# Designing an antibody Fv against RecX

The target is the bacterial regulatory protein RecX: MARIMELGYLDDAEYTLRRARLLAERGYGDFSIESSLEGLGLPAQMIYDALMKIREEFAEENRIAMLMEKRDGTNRQKMIRFLAGRGFPFDKILNVMGGDD

The starting heavy and light chains, each numbered sequentially, are: VH: QVQLVQSGAEVKKPGSSVKVSCKASGGSFNKDFIGWVRQAPGQGLEWVGSVFPYVNLANYARKFQGRVTITADKSSNIAYMELTSLRFEDTAVYYCARETEYFNPETGGYSFSGLAVWGQGTTVTVSS VL: QSALTQPPSASGSPGQSVTISCTGTYNDVRYFDYLSWYQQHAGKVPKLMIFEVNKRPSGVPDRFSGSKSGNTASLTVSGLQAEDEADYYCSSLAGGNDDWVFGGGTKLTVL

Computed backbone of the complex, before any changes:
Amino acid sequence: MARIMELGYLDDAEYTLRRARLLAERGYGDFSIESSLEGLGLPAQMIYDALMKIREEFAEENRIAMLMEKRDGTNRQKMIRFLAGRGFPFDKILNVMGGDD
Amino acid sequence: QVQLVQSGAEVKKPGSSVKVSCKASGGSFNKDFIGWVRQAPGQGLEWVGSVFPYVNLANYARKFQGRVTITADKSSNIAYMELTSLRFEDTAVYYCARETEYFNPETGGYSFSGLAVWGQGTTVTVSS
Amino acid sequence: QSALTQPPSASGSPGQSVTISCTGTYNDVRYFDYLSWYQQHAGKVPKLMIFEVNKRPSGVPDRFSGSKSGNTASLTVSGLQAEDEADYYCSSLAGGNDDWVFGGGTKLTVL
């Protein structure tokens, strides 16, 4: 019983991390990744641990920058709408988009 | 419950300027998009531009680029639209309207509602 | 010329369904994700009926629905009622020379 439950927990943790990494690579923010993993019924601690690791591998600011490069020339208000819909916090969006003109 | 109240009607001469105000009551502008839309007599709706008050970021319809300035004052919850070098064809009702963000639990991101809240409109008449 | 084309008029009898089209001149369908529909009765301010193609704000009857296919969006009014007689406008980031545009409007007449 305990050994089977241990193996099931480890399988879920590995799945959670792999899923989070895939979504981050697709350009989703941590809010969206968290919501997706919660929708699968995964434990909150596994989600938290996965997001901590993914931030180290591919910080949200870098995901935002990647998406902005793909959409160069896009209206700034359209960019804010797009990135917010991807689950990025407004403060990070504006910091990456910010810069004195 | 949130309302948008616009400044009163204006009669202007060609070549002059007009500045229309739009005050939100019952809530803050900060994370909303405020749009400006006009309608000439017997005509359809036409975008003038918009502002994101959080950082006072404005965008203008190409037709108005160079003649319009749209701003917002976060401390007073008032947005402004100023149109310069007025022409007879600028005679219209000018509306402000508010687009709010909402959290979408299916995506975990913010979506936007379209222009859900409208001001009462400000009639601007350009007449010699 | 608007980048969003609507028929100038549409009509139907009470109880019927009517569909109003809104066609963009550009093939980037991502901008249609922000497509909205507005109703305006004579002398009144516009009212949001549909946003993000097919979402209804609270208080809008479910007989109003939206859809899209390619670069054409549609507003469908089922169970047509006399109070539905109004002008209807689509609006989107449909591109072209402007970031945001309205369609030219469709006058819906209830026969």
């Amino acid at each position: 019983m305990a050994r089977i439950m241990e193996l099931g927990y480890l399988d879920d943790a590995e799945y959670t991390l792999r899923r989070a990494r895939l979504l981050a690579e697709r350009g989703y923010g941590d809010f969206s990744i968290e919501s997706s993993l919660e929708g699968l019924g995964l434990p909150a601690q596994m989600i938290y641990d996965a997001l901590m690791k993914i931030r180290e591998e591919f910080a949200e600011e870098n995901r935002i920058a990647m998406l902005m490069e793909k959409r160069d020339g896009t209206n700034r208000q359209k960019m804010i709408r797009f990135l917010a819909g991807r689950g990025f916090p407004f403060d990070k969006i504006l910091n990456v988009m910010g810069g004195d003109d | 419950q949130v309302q948008l109240v616009q400044s009163g009607a204006e009669v202007k001469k060609p070549g002059s300027s007009v500045k229309v105000s739009c005050k939100a009551s019952g809530g803050s502008f900060n994370k909303d998009f405020i749009g400006w839309v006009r309608q000439a007599p017997g005509q359809g709706l036409e975008w003038v531009g918009s502002v994101f008050p959080y950082v006072n970021l404005a965008n203008y319809a190409r037709k108005f680029q160079g003649r319009v300035t749209i701003t917002a004052d976060k401390s007073s919850n008032i947005a402004y639209m100023e149109l310069t070098s007025l022409r007879f064809e600028d005679t219209a009702v000018y509306y402000c309207a508010r687009e709010t963000e909402y959290f979408n639990p299916e995506t975990g991101g913010y979506s936007f509602s379209g222009l859900a809240v409208w001001g009462q409109g400000t009639t601007v008449t350009v007449s010699s | 010329q608007s980048a969003l084309t609507q028929p100038p008029s549409a009509s139907g009898s009470p109880g019927q369904s009517v569909t109003i089209s809104c066609t963009g001149t550009y093939n980037d369908v991502r901008y249609f994700d922000y497509l909205s529909w507005y109703q305006q009765h004579a002398g009144k301010v516009p009212k949001l009926m549909i946003f993000e193609v097919n979402k209804r704000p609270s208080g809008v009857p479910d007989r109003f629905s939206g859809s899209k296919s390619g670069n054409t969006a549609s507003l469908t009014v089922s169970g047509l009622q006399a109070e539905d007689e109004a002008d209807y406008y689509c609006s989107s980031l449909a591109g072209g020379n402007d970031d945001w545009v309205f369609g030219g409007g469709t006058k819906l007449t209830v026969l």

All structures and binding changes here are computed, reflecting how a model judges each variant's interface, and none is measured.

## The heavy chain around RecX Arg81 and Gln77

What consequence does heavy Phe112→Glu have for binding? Binding is predicted to become weaker. In the starting design, this CDR-H3 ring rests against RecX Arg81, Ala84 and Phe90, while the candidate has no reliable docked structure. Glutamate could in principle pair with the arginine, but it is probably a poor replacement for a ring beside alanine and phenylalanine. The starting design remains the parent, the design to beat.

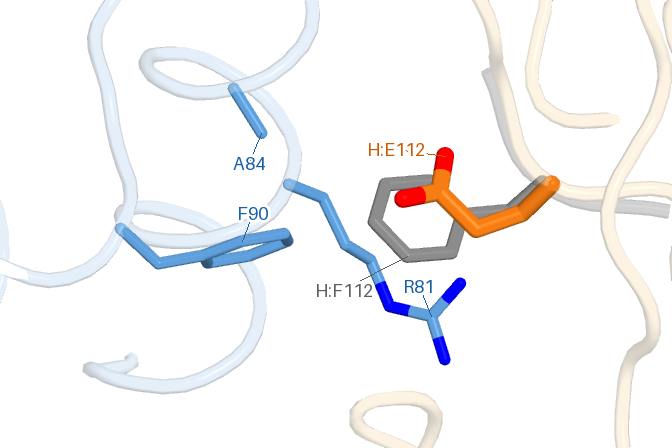
Heavy Phe112→Glu is laid onto the parent's pose beside RecX Arg81, Ala84 and Phe90, with the old side chain gray, the new one orange and target residues blue. Each close-up shows one of several predicted models, with close polar atoms joined by dashes; the text follows the consensus of the predictions, so the two can differ.

Is binding lost with heavy Leu57→Asn and light Asp99→Tyr? Yes, predicted binding declines, and the parent stays. Leu57, in CDR-H2, lies against RecX Arg76 and Gln77 and makes a backbone hydrogen bond to Gln77, whereas Asp99, in CDR-L3, has no lasting contact. The model cannot place the candidate with confidence. Losing leucine's nonpolar surface is the likelier cause, though the paired substitutions cannot be separated.

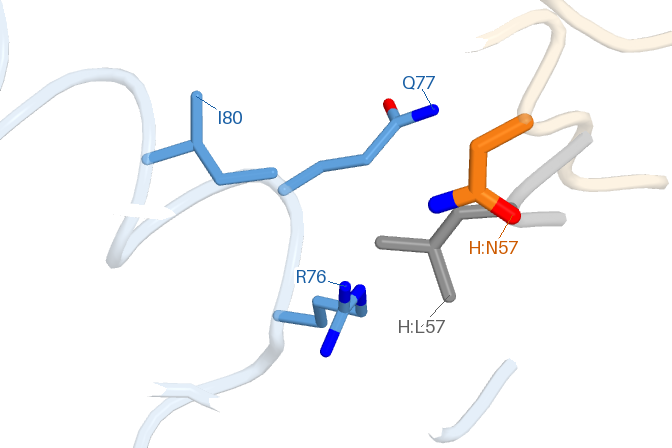
Heavy Leu57→Asn is shown with RecX Arg76, Gln77 and Ile80.

## The heavy chain around RecX Leu94 and Phe90

Is binding enhanced by heavy Val55→Ile? Yes, the model predicts it is, and this candidate becomes the parent. The CDR-H2 valine sits against RecX Leu94; isoleucine only grazes Leu94 and Ile80, and heavy Phe112 loses its contact with RecX Ala84. A larger aliphatic side chain plausibly suits these hydrophobic neighbours, but the contacts alone do not explain the gain.

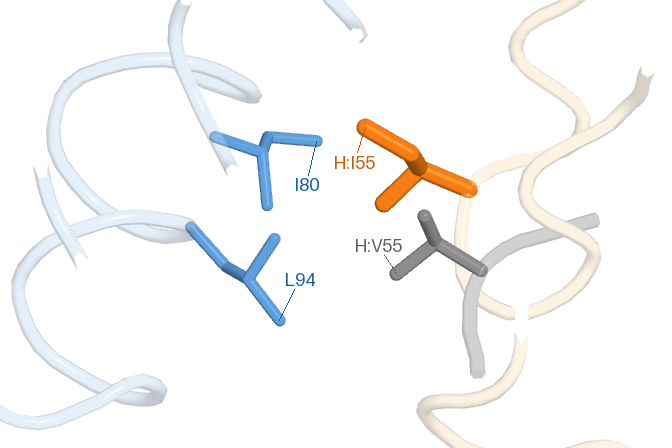
Heavy Val55→Ile is shown with RecX Ile80 and Leu94.

True or false: heavy Tyr54→Glu makes the antibody a weaker binder. False, it is predicted to become stronger, and the substitution is carried forward. Both side chains at this CDR-H2 position lean on RecX Leu94, so the ring appears unnecessary. Glutamate's methylenes can meet a leucine while its charge stays in water, although no new contact accounts for the improvement.

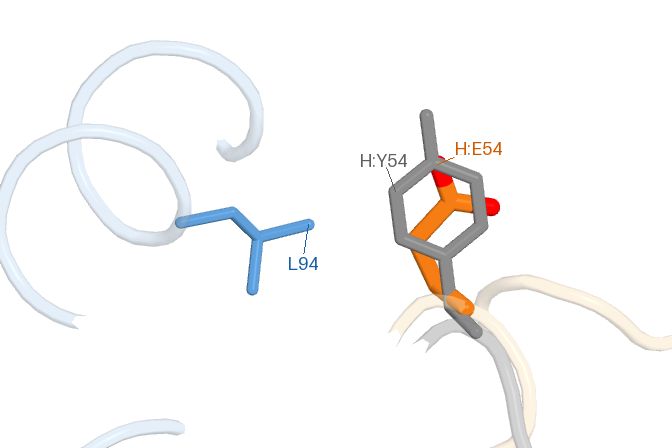
Heavy Tyr54→Glu is shown with RecX Leu94.

What follows from combining heavy Lys31→Asn with light Tyr31→Asn and Asp33→Glu? Modelled binding becomes stronger, and all three join the parent. In CDR-H1, Asn31 settles against RecX Phe90, where lysine had no stable contact. Neither CDR-L1 position engages the target before or after, and heavy Glu106 loses a backbone hydrogen bond to RecX Ser35. The new contact may help, but no substitution can take the credit alone.

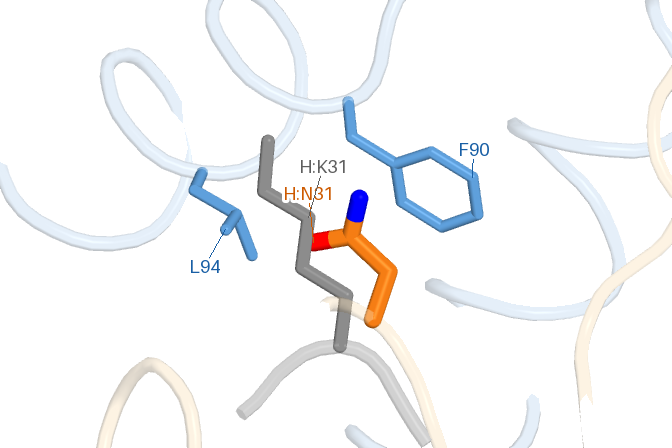
Heavy Lys31→Asn is shown with RecX Phe90 and Leu94.

## The face around RecX Gln77 and Ile80

Does binding suffer with heavy Phe33→Leu and Ile55→Tyr? Yes, it is predicted to fall sharply, and both are discarded. Phe33, in CDR-H1, spans RecX Gln77, Ile80 and Arg81, and Ile55 now rests on Leu94. No dependable complex emerges for the candidate. Leucine may cover too little of the helix, tyrosine may crowd Leu94, or both.

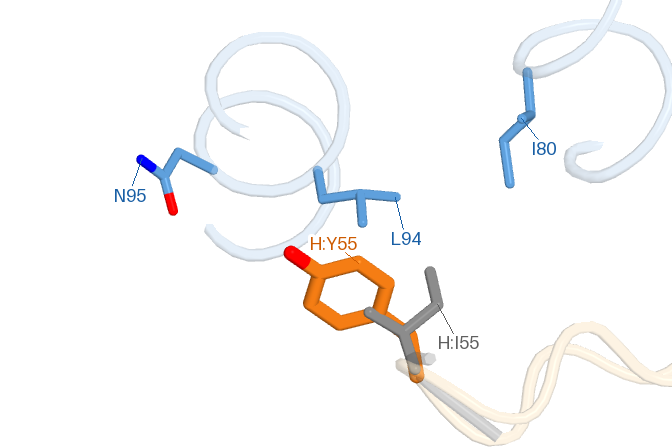
Heavy Ile55→Tyr is overlaid on the parent's pose with RecX Ile80, Leu94 and Asn95.

Do heavy Ser50→Leu, heavy Val51→Asn and light Trp100→Gln enhance binding? No, predicted binding is diminished, so the parent stands. In CDR-H2, Ser50's hydrogen bonding to RecX Gln77 gives way to simple contact from leucine, and position 51 loses its faint touch on Gln77. In CDR-L3, Gln100 hydrogen-bonds to Gln77 but gives up tryptophan's contact with Arg81.

Heavy Leu57 also lets go of RecX Gln77, and heavy Phe52 of Phe90. The new hydrogen bond seems insufficient to repay this wider disruption.

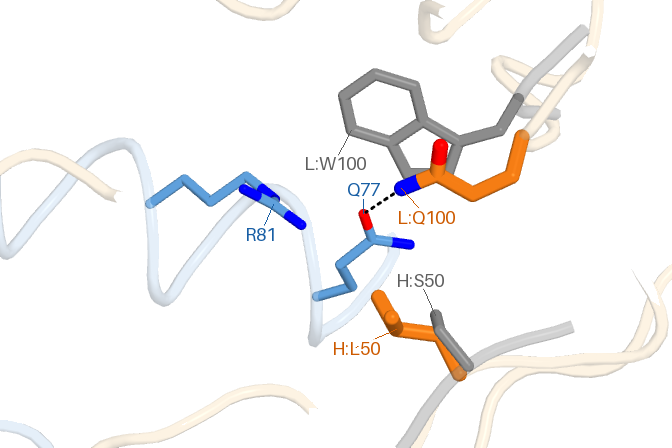
Heavy Ser50→Leu and light Trp100→Gln are shown with RecX Gln77 and Arg81.

## CDR-H3 and the neighbouring light chain

True or false: heavy Tyr110→Pro with light Leu93→Ala weakens binding. True, the predicted loss is large, and neither is kept. Tyr110 contacts RecX Phe31, Ala84 and Phe90 and forms backbone-to-backbone hydrogen bonds with Ala84 and Gly85. Proline, which has no amide hydrogen to donate, retains only the nonpolar contacts with Ala84 and Phe90.

Heavy Pro105 and Gly108 also lose their backbone bonds to RecX Ser35 and Ser32, suggesting a shifted loop. In CDR-L3, both position 93 and Asp98 lose touch with RecX Lys78, so either substitution could contribute.

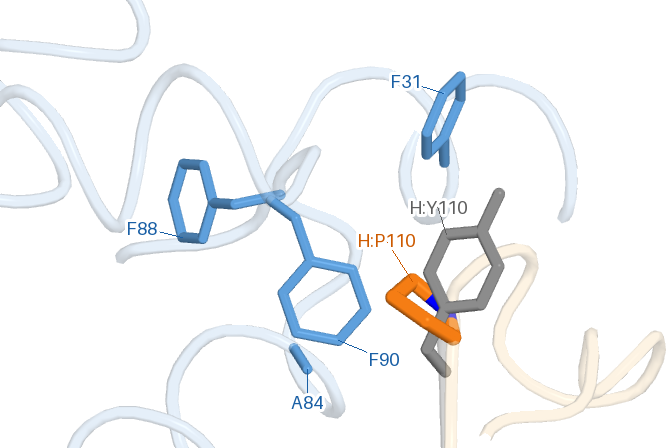
Heavy Tyr110→Pro is shown with RecX Phe31, Ala84, Phe88 and Phe90.

How do heavy Glu101→Asp, heavy Phe112→Leu and light Tyr34→Ser affect binding? It is predicted to become much weaker, and the parent is retained. Glu101 lies against RecX Phe90, Phe112 against Arg81 and Phe90, and Tyr34, in CDR-L1, against Arg81. With all three shortened, the docking becomes uncertain. Stripping rings from around Arg81 is a plausible cause, since aromatic faces pair well with arginine's flat, charged end.

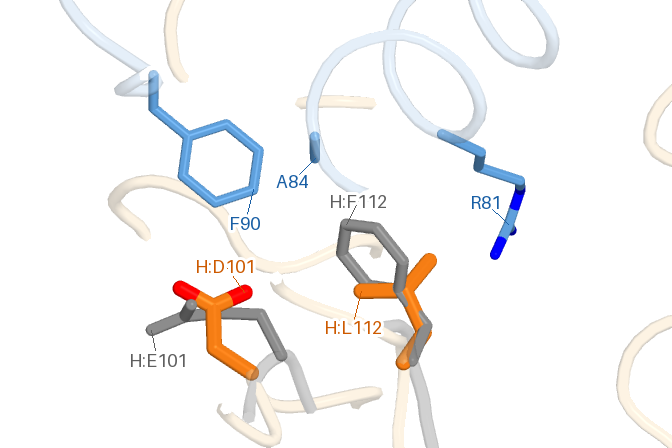
Heavy Phe112→Leu and Glu101→Asp are shown with RecX Arg81, Ala84 and Phe90.

Is binding lost with heavy Glu101→Ile, light Tyr34→Arg and light Asp98→Val? No, it is preserved in the prediction, though without a gain the parent stays. Ile101 keeps the contact with RecX Phe90. Arg34 still meets Arg81, despite their like charges, and Val98 gives up aspartate's contact and salt bridge with Lys78. Heavy Glu106 regains its backbone bond to RecX Ser35, while heavy Tyr110 loses its bond to Gly85.

Gains and losses may cancel. Still, these three positions evidently tolerate change, which points to Phe112 as the main suspect in the previous candidate.

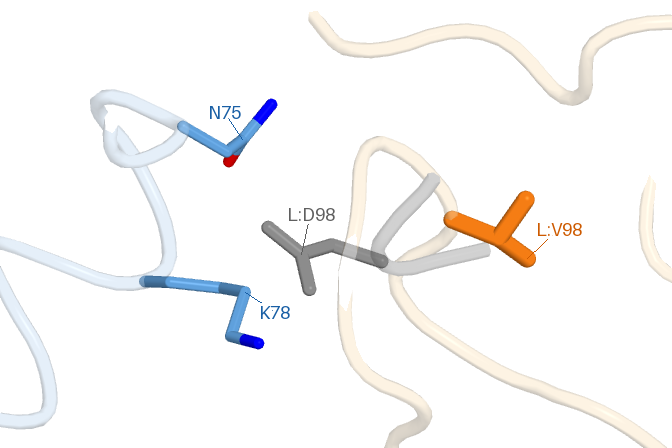
Light Asp98→Val is shown with RecX Asn75 and Lys78.

## The heavy chain over RecX Ile80

Is binding improved by heavy Phe33→Leu with Phe52→Gln? No, it is expected to be greatly diminished, and both are dropped. Phe33 covers RecX Gln77, Ile80 and Arg81, while Phe52, in CDR-H2, covers Ile80, Phe90 and Leu94. The model finds no convincing arrangement without them, probably because a smaller side chain and a polar one leave this hydrophobic patch poorly covered. Both candidates containing Leu33 fare badly, though neither isolates it.

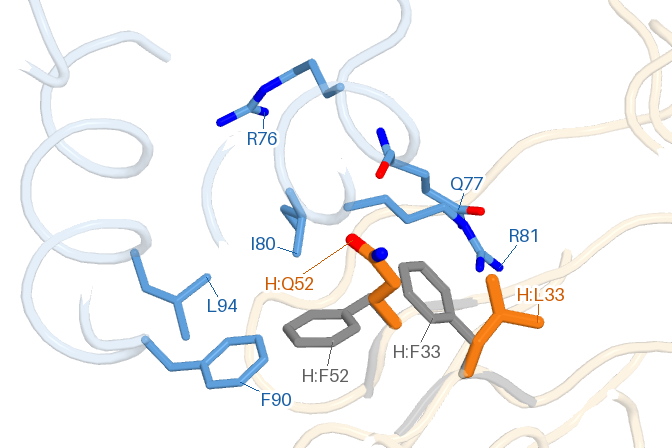
Heavy Phe52→Gln and Phe33→Leu are laid onto the parent's pose with RecX Arg76, Gln77, Ile80, Arg81, Phe90 and Leu94.

## The CDR-H3 backbone and light-chain loops

True or false: heavy Thr100→Pro with Glu106→Ala gives a weaker binder. False, the model makes it stronger, and this becomes the parent. Position 100 has no persistent target contact in either form. Glu106 only brushes RecX Ser35, whereas Ala106 bonds to it through the backbone. Proline may stiffen CDR-H3 and alanine may let it seat more closely, but their contributions are not separated.

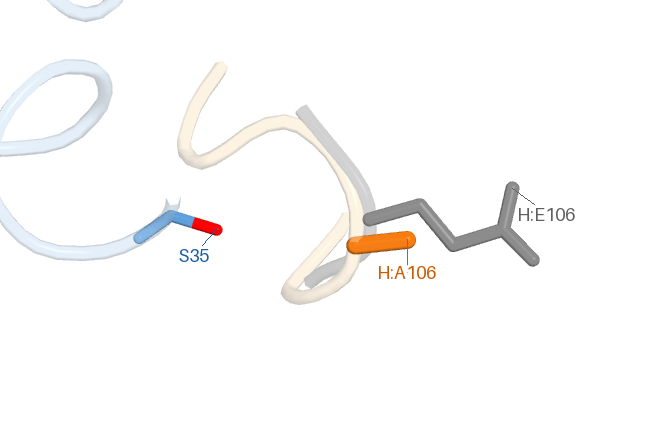
Heavy Glu106→Ala is shown with RecX Ser35.

What consequence do heavy Glu101→Pro and light Asn97→Asp have? Computed binding becomes stronger, and both are carried forward. Pro101 rests on RecX Phe90 as glutamate did, and position 97, in CDR-L3, stays out of regular contact. Proline may suit the aromatic neighbour or steady the loop, but the contacts do not reveal which substitution helps.

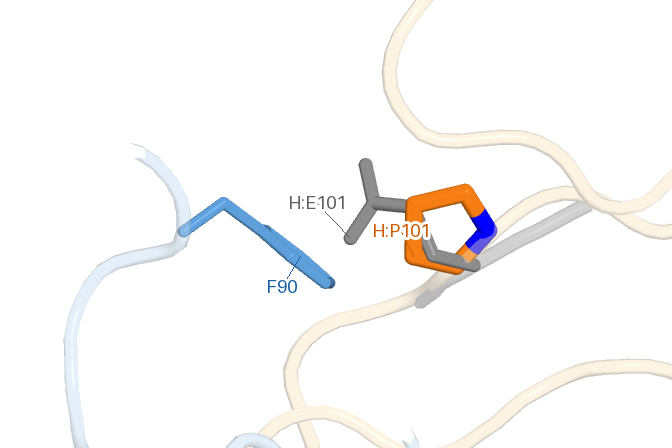
Heavy Glu101→Pro is shown with RecX Phe90.

Does binding decline with light Asn54→Ser and Gly96→Ser? No, predicted binding holds about level, and the parent is unchanged. These CDR-L2 and CDR-L3 positions make no sustained contact with RecX before or after, which probably explains the indifference.

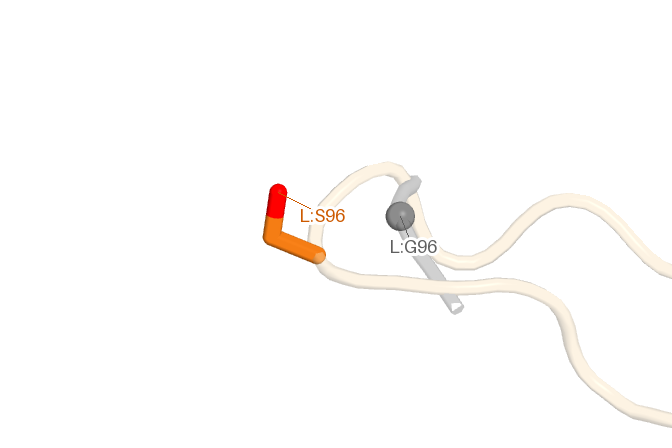
Light Gly96→Ser is shown with no RecX residue close enough to draw.

Is binding enhanced by heavy Glu99→Lys, Gly108→Asp and Gly109→Ala? No, it is predicted to drop steeply, and none is kept. In the parent's CDR-H3, Glu99 forms a salt bridge with RecX Arg81, Gly108 bonds backbone to backbone with Ser32, and Gly109 skims Ala84, Gly85 and Gly87. The candidate cannot be docked reliably. Lysine would repel the arginine, and side chains replacing the glycines could crowd or reshape the loop; any of these may contribute.

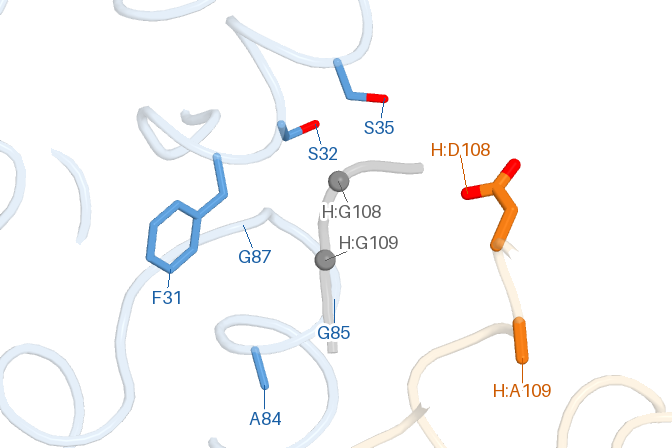
Heavy Gly108→Asp and Gly109→Ala are overlaid on the parent's pose with RecX Phe31, Ser32, Ser35, Ala84, Gly85 and Gly87.

## What RecX wants from a binder

The best design carries heavy Lys31→Asn, Tyr54→Glu, Val55→Ile, Thr100→Pro, Glu101→Pro and Glu106→Ala, plus light Tyr31→Asn, Asp33→Glu and Asn97→Asp. It is predicted to bind far better than the start, with a confidently modelled interface.

Its sequences are: VH: QVQLVQSGAEVKKPGSSVKVSCKASGGSFNNDFIGWVRQAPGQGLEWVGSVFPEINLANYARKFQGRVTITADKSSNIAYMELTSLRFEDTAVYYCAREPPYFNPATGGYSFSGLAVWGQGTTVTVSS VL: QSALTQPPSASGSPGQSVTISCTGTYNDVRNFEYLSWYQQHAGKVPKLMIFEVNKRPSGVPDRFSGSKSGNTASLTVSGLQAEDEADYYCSSLAGGDDDWVFGGGTKLTVL

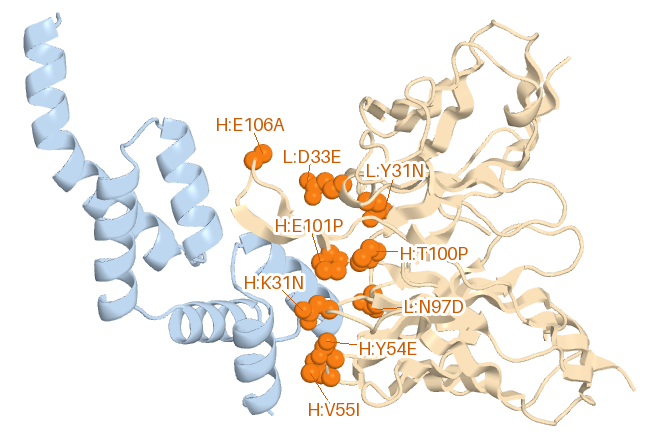
The final complex shows RecX in pale blue, the antibody in pale orange and side chains that differ from the start as orange spheres.

The predictions favor aromatic cover for RecX Ile80, Arg81 and Phe90, supplied by heavy Phe33, Phe52, Tyr110 and Phe112 and light Trp100. The best design also gives Arg81 an acidic partner in heavy Glu99, and meets Gln77 with a small hydrogen-bonding Ser50 and a nonpolar Leu57 from the heavy chain. Beside RecX Leu94, heavy Ile55 and Glu54 are each preferred to the original residue.

In CDR-H3, the models favor prolines at 100 and 101, alanine at 106, and a backbone free to bond with RecX Ser32, Ser35, Ala84 and Gly85. Although many substitutions are tested only in groups, the predictions argue against shrinking the central aromatics, reversing the charge at heavy 99, enlarging the glycines at heavy 108 and 109, or putting proline at heavy 110.